# Variants of an antibody Fv designed against a GIY-YIG domain protein

The antibody Fv covers one helical face and the neighbouring strands of a GIY-YIG domain-containing protein from the Bacteroidota/Chlorobiota group. This surface mixes leucine, methionine and tyrosine with several glutamates. All structures and effects on binding described here are computed rather than measured.

Target sequence: MKTKKDLKEEYKQMKFKMGIFQIRNTINGKVYIEGSINLNAIWNRHRMQLNFGVHPNLNLQNEWQEFGEENFRYEILAEIEHKENETADYNKEIKLLESMYIEELEPFEEKGYNKKIKK

Starting Fv: VH: QVQLQQSGPRLVRPSQTLSLTCAISGDSAKDGIPINSWIRQSPSRGLEWLGRTPPIPPGLNDYAVSVKSRITVNPDTSRNQFTLQLNSVTPEDTALYYCARTERKVRDGKIIIKYYWGQGTLVTVSS VL: QSALTQPASVSGSPGQSITISCTGTSSDVGRYNSVNWYQQHPDKAPKVLLYEVSKRPSGVSSRFSGSKSGNTASLTISGLQAEDQADYHCSSKASPRIWVFGGGTKLTVL

The two are predicted to dock like this:
Amino acid sequence: MKTKKDLKEEYKQMKFKMGIFQIRNTINGKVYIEGSINLNAIWNRHRMQLNFGVHPNLNLQNEWQEFGEENFRYEILAEIEHKENETADYNKEIKLLESMYIEELEPFEEKGYNKKIKK
Amino acid sequence: QVQLQQSGPRLVRPSQTLSLTCAISGDSAKDGIPINSWIRQSPSRGLEWLGRTPPIPPGLNDYAVSVKSRITVNPDTSRNQFTLQLNSVTPEDTALYYCARTERKVRDGKIIIKYYWGQGTLVTVSS
Amino acid sequence: QSALTQPASVSGSPGQSITISCTGTSSDVGRYNSVNWYQQHPDKAPKVLLYEVSKRPSGVSSRFSGSKSGNTASLTISGLQAEDQADYHCSSKASPRIWVFGGGTKLTVL
Repeated sequence: MKTKKDLKEEYKQMKFKMGIFQIRNTINGKVYIEGSINLNAIWNRHRMQLNFGVHPNLNLQNEWQEFGEENFRYEILAEIEHKENETADYNKEIKLLESMYIEELEPFEEKGYNKKIKK
Repeated sequence: QVQLQQSGPRLVRPSQTLSLTCAISGDSAKDGIPINSWIRQSPSRGLEWLGRTPPIPPGLNDYAVSVKSRITVNPDTSRNQFTLQLNSVTPEDTALYYCARTERKVRDGKIIIKYYWGQGTLVTVSS
Repeated sequence: QSALTQPASVSGSPGQSITISCTGTSSDVGRYNSVNWYQQHPDKAPKVLLYEVSKRPSGVSSRFSGSKSGNTASLTISGLQAEDQADYHCSSKASPRIWVFGGGTKLTVL
């Protein structure tokens, strides 16, 4: 019989798919690119925010309302595998991979919804 | 280990479409950025970057200005291939054509870059 | 015309150091830290020697080094050897997503 403590520990050891995704406007080809340690949950969060009109990315929010949800696609660009090494810093690896995708694809202005980072 | 194998005709008549295929075999990394490109080489112009297909189609391909009006690079993910189409060729398109693949990956907090080239296909455009 | 200017040929003797230049503009070589160098032996595909101006892939000898100043990148080959006789090419971004090559340099080892 599992205790409350055992169940809590088991949930902490669940491994979620992680990696890089995009949200693509199929009408104009613009993309929003982001990394997540939980790819299964991140799309639902974005969709909820966009449907309720409270998404922090104003350009994406405006075009979501203009073009409608049916014209957007959620696509996984890369997956990072969990390693047996319990000390791995997946947030750091996700962030580095995200920056590589952003550098390569440049999803800014007429090409996408990401904001340029000031230097 | 990734390998690139090229196929396609070696002789094309002027005004026709040049079509080449690059087949990708070996491990296709899911944890990095693969970019597939076409490059050609001729005695008069040396190496010439033609274009690339990014990980996601469509509308995100990039082409050299010199061929932009005539070129299409298409992924074929079901066969793990990508293709080059160059329309309305002239004898000036005679060249050794290479496909190439760059993979950028993150390992242990560091960026690793791998480069792969096809064997080359000499294409002659003449009547 | 190639987008980047390289000398057509360079020669040197075994043991010497030689430098091959790759000159672009403030919109390509001068703007991006993206210069690659390639070695190409006869009837072979190019092989990457350096990327991002000065970085060496695994397996490339430390005799190959790279640098950039302004709109000009340089490949230096120290301790020249007979097998270094080849064509050498440079490339650079010309925009965030577009690449251009130099015209190539034939290195002869005498």

Residues are numbered sequentially along each chain, not by an antibody scheme. Each round is compared with the parent sequence, the best design up to that point.

## Round 1: heavy-chain Pro57 to Gln

Heavy-chain Pro57, in CDR-H2, only grazes target Arg24. Replacing it with Gln leaves predicted affinity about the same. The glutamine hydrogen-bonds to target Gln22 and rests against target Leu105, but these gains may be offset by the loss of proline's rigidity. The parent sequence stays.

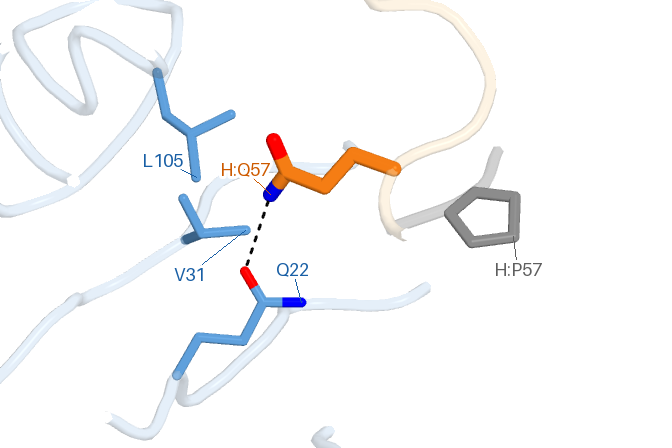
Heavy-chain Pro57 to Gln with target Gln22, Val31 and Leu105, showing the old side chain in gray, the new one in orange and target residues in blue. Throughout, dashed lines are the polar contacts of just the one model drawn; the discussion ignores those that don't recur across predictions.

## Round 2: heavy-chain Leu60 to Arg

Heavy-chain Leu60, a CDR-H2 residue with no persistent target contact, becomes Arg. Predicted affinity rises, and the edit is carried forward. The contacts do not explain why: the arginine lies near the like-charged target Lys111, and heavy-chain Arg52 loses a hydrogen bond to the target backbone.

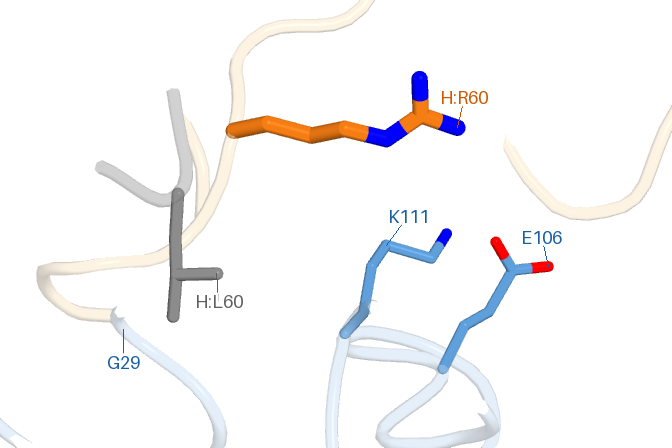
Heavy-chain Leu60 to Arg with target Gly29, Glu106 and Lys111.

## Round 3: heavy-chain Ile33 to Asn and Gly109 to Arg

Asn replaces heavy-chain Ile33 of CDR-H1, which lies against target Met100, Tyr101 and Glu104. Arg replaces heavy-chain Gly109 of CDR-H3, whose backbone hydrogen-bonds to target Glu93. The pair is predicted to destabilize the complex and is dropped.

The asparagine gains a backbone hydrogen bond with target Leu77 but leaves Met100, and heavy-chain Lys30 and Gly32 lose their hydrogen bonds to the target. The arginine keeps the bond to target Glu93 but approaches the positive target Lys92. Lost hydrophobic packing, charge repulsion or both could be responsible.

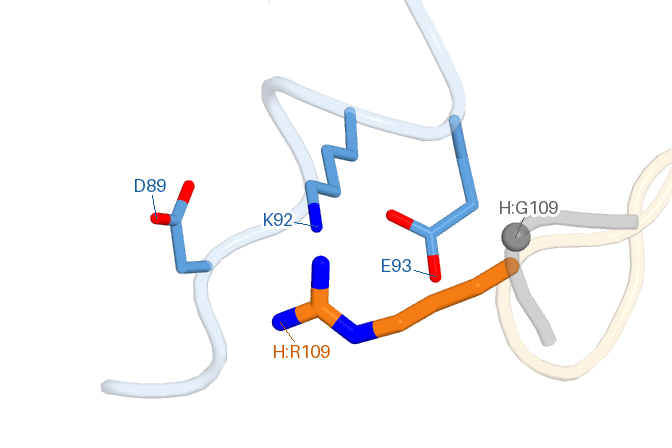
Heavy-chain Gly109 to Arg with target Asp89, Lys92 and Glu93.

## Round 4: heavy-chain Pro58 to Tyr and Arg104 to Lys

Heavy-chain Pro58, which touches target Arg24 from CDR-H2, becomes Tyr. In CDR-H3, Lys replaces heavy-chain Arg104, which contacts target Met100 and forms a salt bridge with target Glu104. Together the edits are predicted to boost binding, and both are kept.

Each new residue retains the old partners, while heavy-chain Ile33 additionally reaches target Leu97. An aromatic ring may suit the flat guanidinium group of target Arg24, although this round cannot separate the two edits.

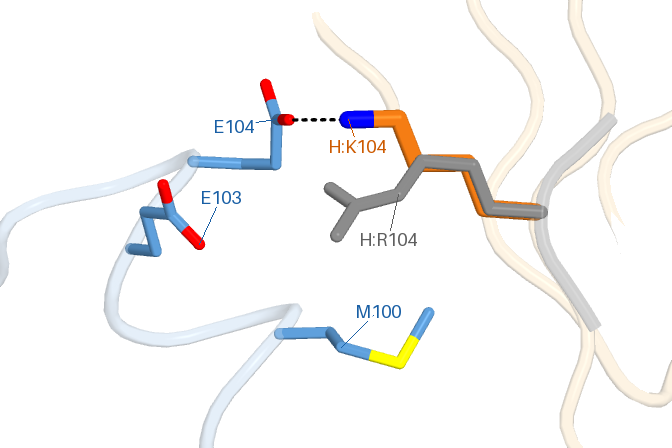
Heavy-chain Arg104 to Lys with target Met100, Glu103 and Glu104.

## Round 5: heavy-chain Gly109 to Phe

Heavy-chain Gly109, hydrogen-bonded through its backbone to target Glu93, becomes Phe. Predicted affinity falls, so glycine remains. The ring lies against target Lys92 and Glu93, but the hydrogen bond disappears. Nonpolar contact with two charged residues probably makes a poor substitute for it.

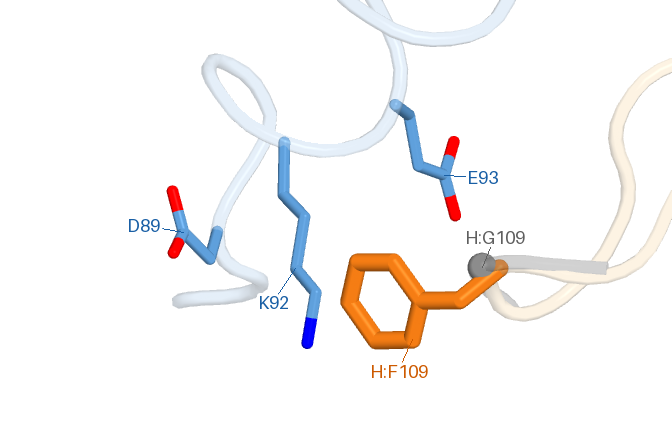
Heavy-chain Gly109 to Phe with target Asp89, Lys92 and Glu93.

## Round 6: heavy-chain Asp31 to Ala and Ile33 to Asp

In CDR-H1, Ala replaces heavy-chain Asp31, which skims target Ala78, Glu79 and Leu97. Asp replaces heavy-chain Ile33, which covers target Leu97, Met100 and Tyr101. Predicted affinity falls sharply, and neither edit is kept.

The alanine makes only marginal contact. The new aspartate has a backbone hydrogen bond to target Tyr101, but gives up the hydrophobic packing and sits beside the like-charged target Glu104, whose salt bridge with heavy-chain Lys104 is lost. This charge mismatch is a plausible cause, though neither edit is tested alone.

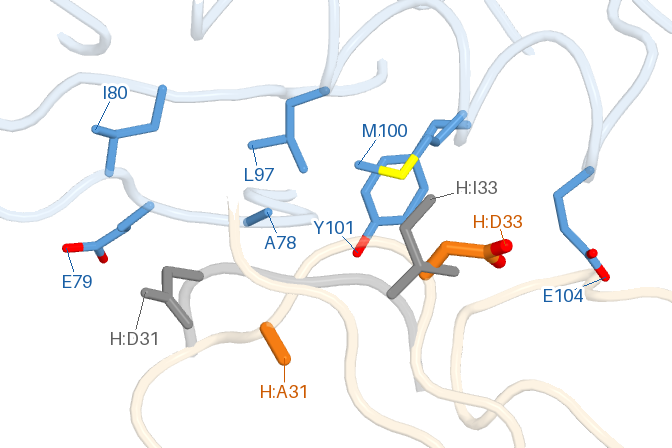
Heavy-chain Ile33 to Asp and Asp31 to Ala with target Ala78, Glu79, Ile80, Leu97, Met100, Tyr101 and Glu104.

## Round 7: heavy-chain Ile35 to Tyr and Ile56 to Leu

Heavy-chain Ile35 of CDR-H1, in light contact with target Glu104, becomes Tyr. Heavy-chain Ile56 of CDR-H2, seated on target Leu77, Tyr101 and Leu105, becomes Leu. The combination is predicted to diminish binding and is set aside.

The leucine keeps the same partners. The tyrosine hydrogen-bonds to target Glu104, which trades its salt bridge with heavy-chain Lys104 for one with light-chain Arg97 and now lies near heavy-chain Asp62. Heavy-chain Ile33 and Pro55 also lose some packing. These shifts may outweigh the new bonds.

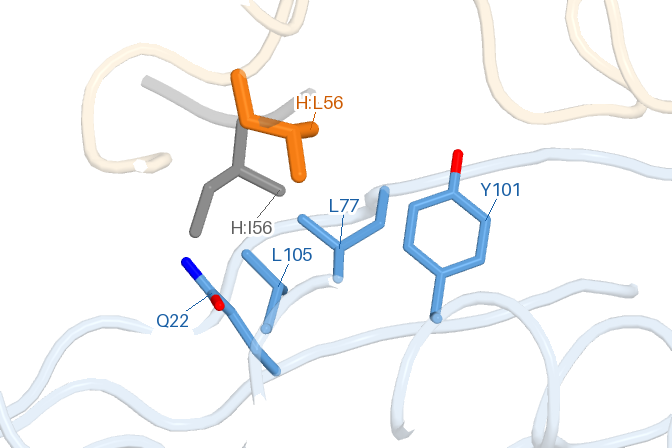
Heavy-chain Ile56 to Leu with target Gln22, Leu77, Tyr101 and Leu105.

## Round 8: heavy-chain Lys105 to Ile

Heavy-chain Lys105, in CDR-H3, just brushes target Met100. Changing it to Ile is predicted to stabilize the complex, and this variant becomes the parent sequence.

The isoleucine has no lasting target contact, so its effect is probably indirect, perhaps through loop shape. Heavy-chain Asp31 gains a backbone hydrogen bond with target Glu79 and contact with target Ile80, while some packing and the heavy-chain Lys104 salt bridge drop out of this model.

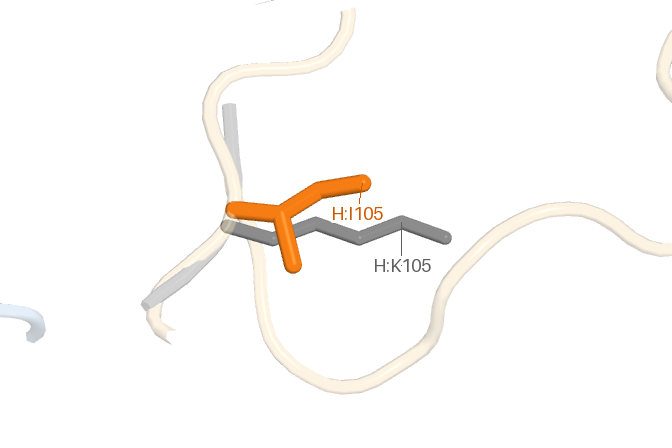
Heavy-chain Lys105 to Ile, with no target residue near enough to draw.

## Round 9: heavy-chain Asp31 to Asn and Pro54 to Ile

Asn replaces heavy-chain Asp31, now engaged with target Glu79 and Ile80. Ile replaces heavy-chain Pro54, a CDR-H2 residue without a steady target partner. Predicted affinity rises, and both edits enter the parent sequence.

The asparagine preserves the contacts while removing a negative charge near target Glu79, and the isoleucine adds packing against target Glu104 and Leu105. Nearby, heavy-chain Arg52 regains its bond to the target backbone, and heavy-chain Pro57 engages target Gln22 and Glu75. Either edit could contribute.

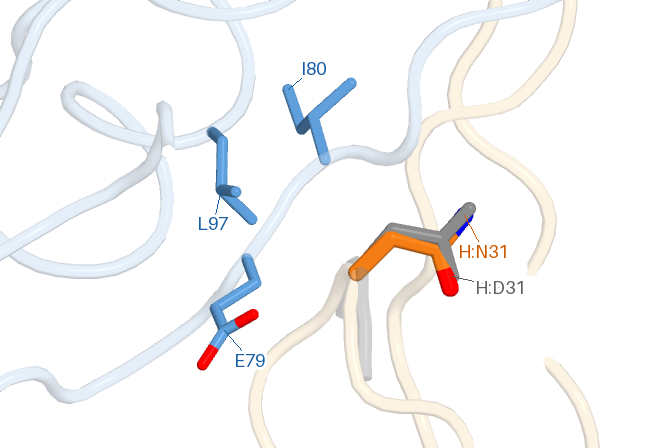
Heavy-chain Asp31 to Asn with target Glu79, Ile80 and Leu97.

## Round 10: heavy-chain Lys104 to Phe

In the parent sequence, heavy-chain Lys104 touches target Met100 and again pairs with target Glu104. Substituting Phe is predicted to diminish binding, so lysine stays. The ring keeps the methionine contact but cannot form the salt bridge, suggesting that positive charge matters here.

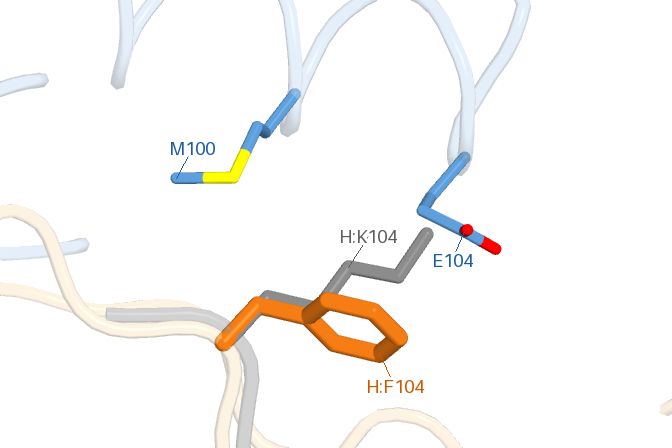
Heavy-chain Lys104 to Phe with target Met100 and Glu104.

## Round 11: heavy-chain Ile33 to Trp and Pro57 to Tyr

Heavy-chain Ile33, resting on target Met100, Tyr101 and Glu104, becomes Trp. Heavy-chain Pro57, which touches target Glu75 and has a backbone hydrogen bond to target Gln22, becomes Tyr. The edits are predicted to destabilize the complex severely and are discarded.

Both rings reach target Leu105, but the hydrogen bond to target Gln22 is lost. Target Glu104 also loses its contact with heavy-chain Ile35 and both polar links to heavy-chain Arg52. One or both bulky residues may crowd this part of the interface.

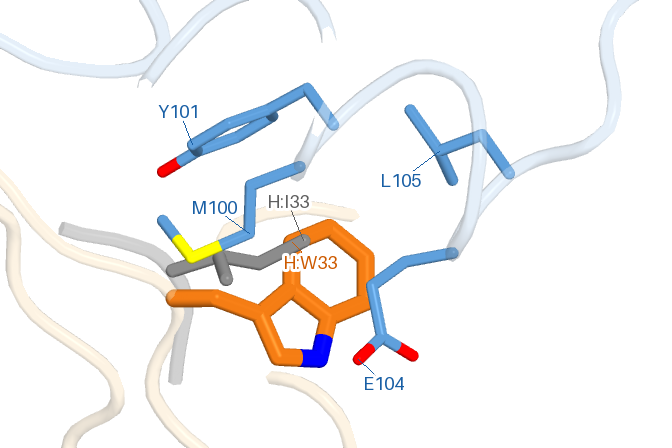
Heavy-chain Ile33 to Trp with target Met100, Tyr101, Glu104 and Leu105.

## Round 12: heavy-chain Lys104 to Arg

Heavy-chain Lys104, in contact with target Met100 and Glu104, returns to Arg. Predicted affinity is essentially unchanged, and the parent sequence stands. Arginine keeps both contacts and adds a salt bridge with target Glu103, while heavy-chain Arg52 loses a hydrogen bond. Either cation seems adequate, which hints that heavy-chain Tyr58 drives the gain in round 4, although the surrounding sequence differs.

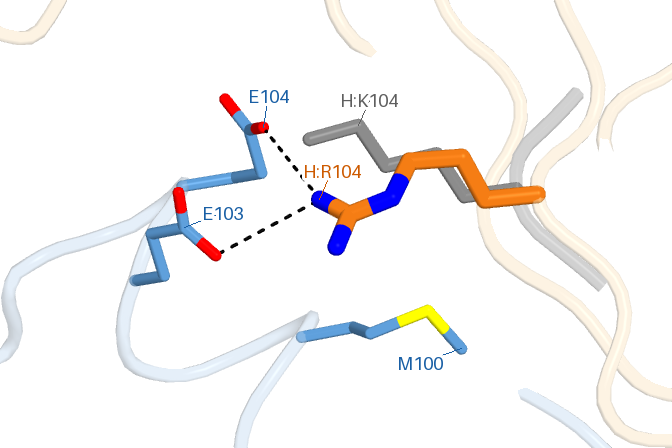
Heavy-chain Lys104 to Arg with target Met100, Glu103 and Glu104.

## Round 13: heavy-chain Gly109 to Gln

Gln replaces heavy-chain Gly109, whose backbone bonds to target Glu93. Predicted binding holds steady, and the edit is not adopted. Like Phe, glutamine lies against target Lys92 and Glu93, but it preserves the hydrogen bond, which may explain why it is tolerated.

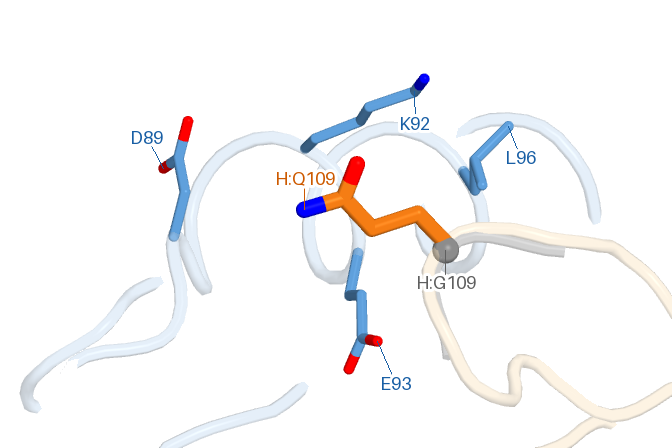
Heavy-chain Gly109 to Gln with target Asp89, Lys92, Glu93 and Leu96.

## Round 14: heavy-chain Tyr115 to Phe and light-chain Ile98 to Thr

Heavy-chain Tyr115 in CDR-H3 becomes Phe, and light-chain Ile98 in CDR-L3 becomes Thr. Neither original residue consistently touches the target. Predicted affinity stays level, so the parent sequence is retained. The replacements also lack steady contacts, and polar interactions gained and lost elsewhere appear to balance.

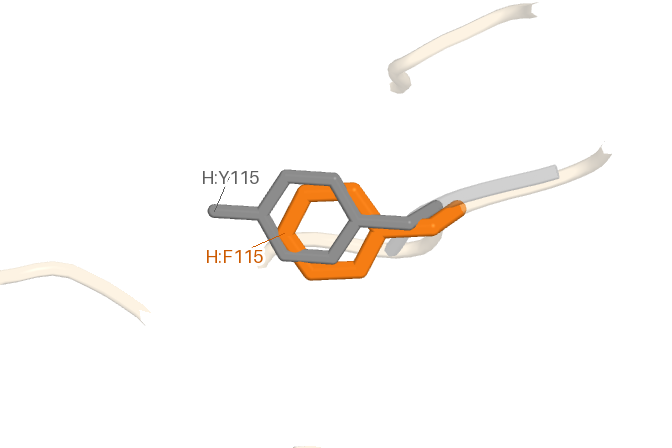
Heavy-chain Tyr115 to Phe, with no target residue near enough to draw.

## The final design and what the target favors

The best design overall comes from round 9 and carries heavy-chain Asp31 to Asn, Pro54 to Ile, Pro58 to Tyr, Leu60 to Arg, Arg104 to Lys and Lys105 to Ile. Its predicted affinity is far above that of the starting Fv.

Final Fv: VH: QVQLQQSGPRLVRPSQTLSLTCAISGDSAKNGIPINSWIRQSPSRGLEWLGRTIPIPYGRNDYAVSVKSRITVNPDTSRNQFTLQLNSVTPEDTALYYCARTEKIVRDGKIIIKYYWGQGTLVTVSS VL: QSALTQPASVSGSPGQSITISCTGTSSDVGRYNSVNWYQQHPDKAPKVLLYEVSKRPSGVSSRFSGSKSGNTASLTISGLQAEDQADYHCSSKASPRIWVFGGGTKLTVL

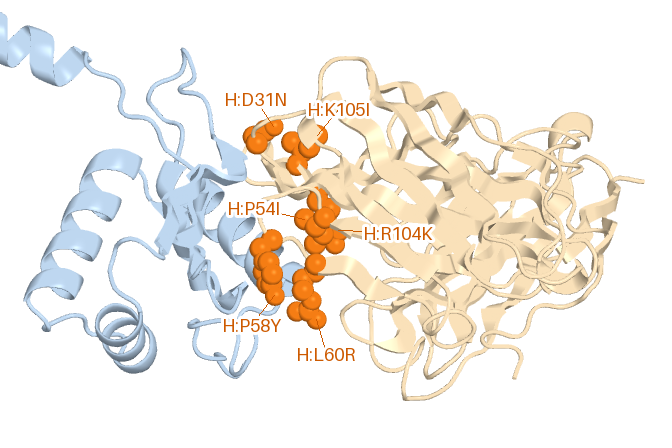
The final complex, with the target in pale blue, the binder in pale orange and side chains that differ from the start as orange spheres.

The predictions favor medium-sized aliphatic side chains over the target's hydrophobic patch. Heavy-chain Ile33, Val106 and Ile111 gather around target Met100, while heavy-chain Ile54 and Ile56 cover target Leu105. Beside this patch, an aromatic heavy-chain Tyr58 appears to suit target Arg24.

Positive charge is favored opposite the target's glutamates. Heavy-chain Arg52 and either Lys or Arg at heavy-chain position 104 pair with target Glu104, and light-chain Lys93 and Arg97 pair with target Glu103 and Glu106, respectively. Backbone hydrogen bonds link heavy-chain residues 30 to 32 to target Glu79 and Tyr101, and heavy-chain residues 108 and 109 to target Glu93. Heavy-chain Arg60 and Ile105 are also preferred, for reasons their direct contacts leave unclear.

The predictions disfavor Phe at heavy-chain positions 104 and 109. On the weaker evidence of paired edits, they also argue against Asn, Asp or Trp at heavy-chain position 33, and against combining heavy-chain Tyr35 with Leu56. Added contacts tend not to improve predicted binding when they displace existing hydrogen bonds or the salt bridges to target Glu104.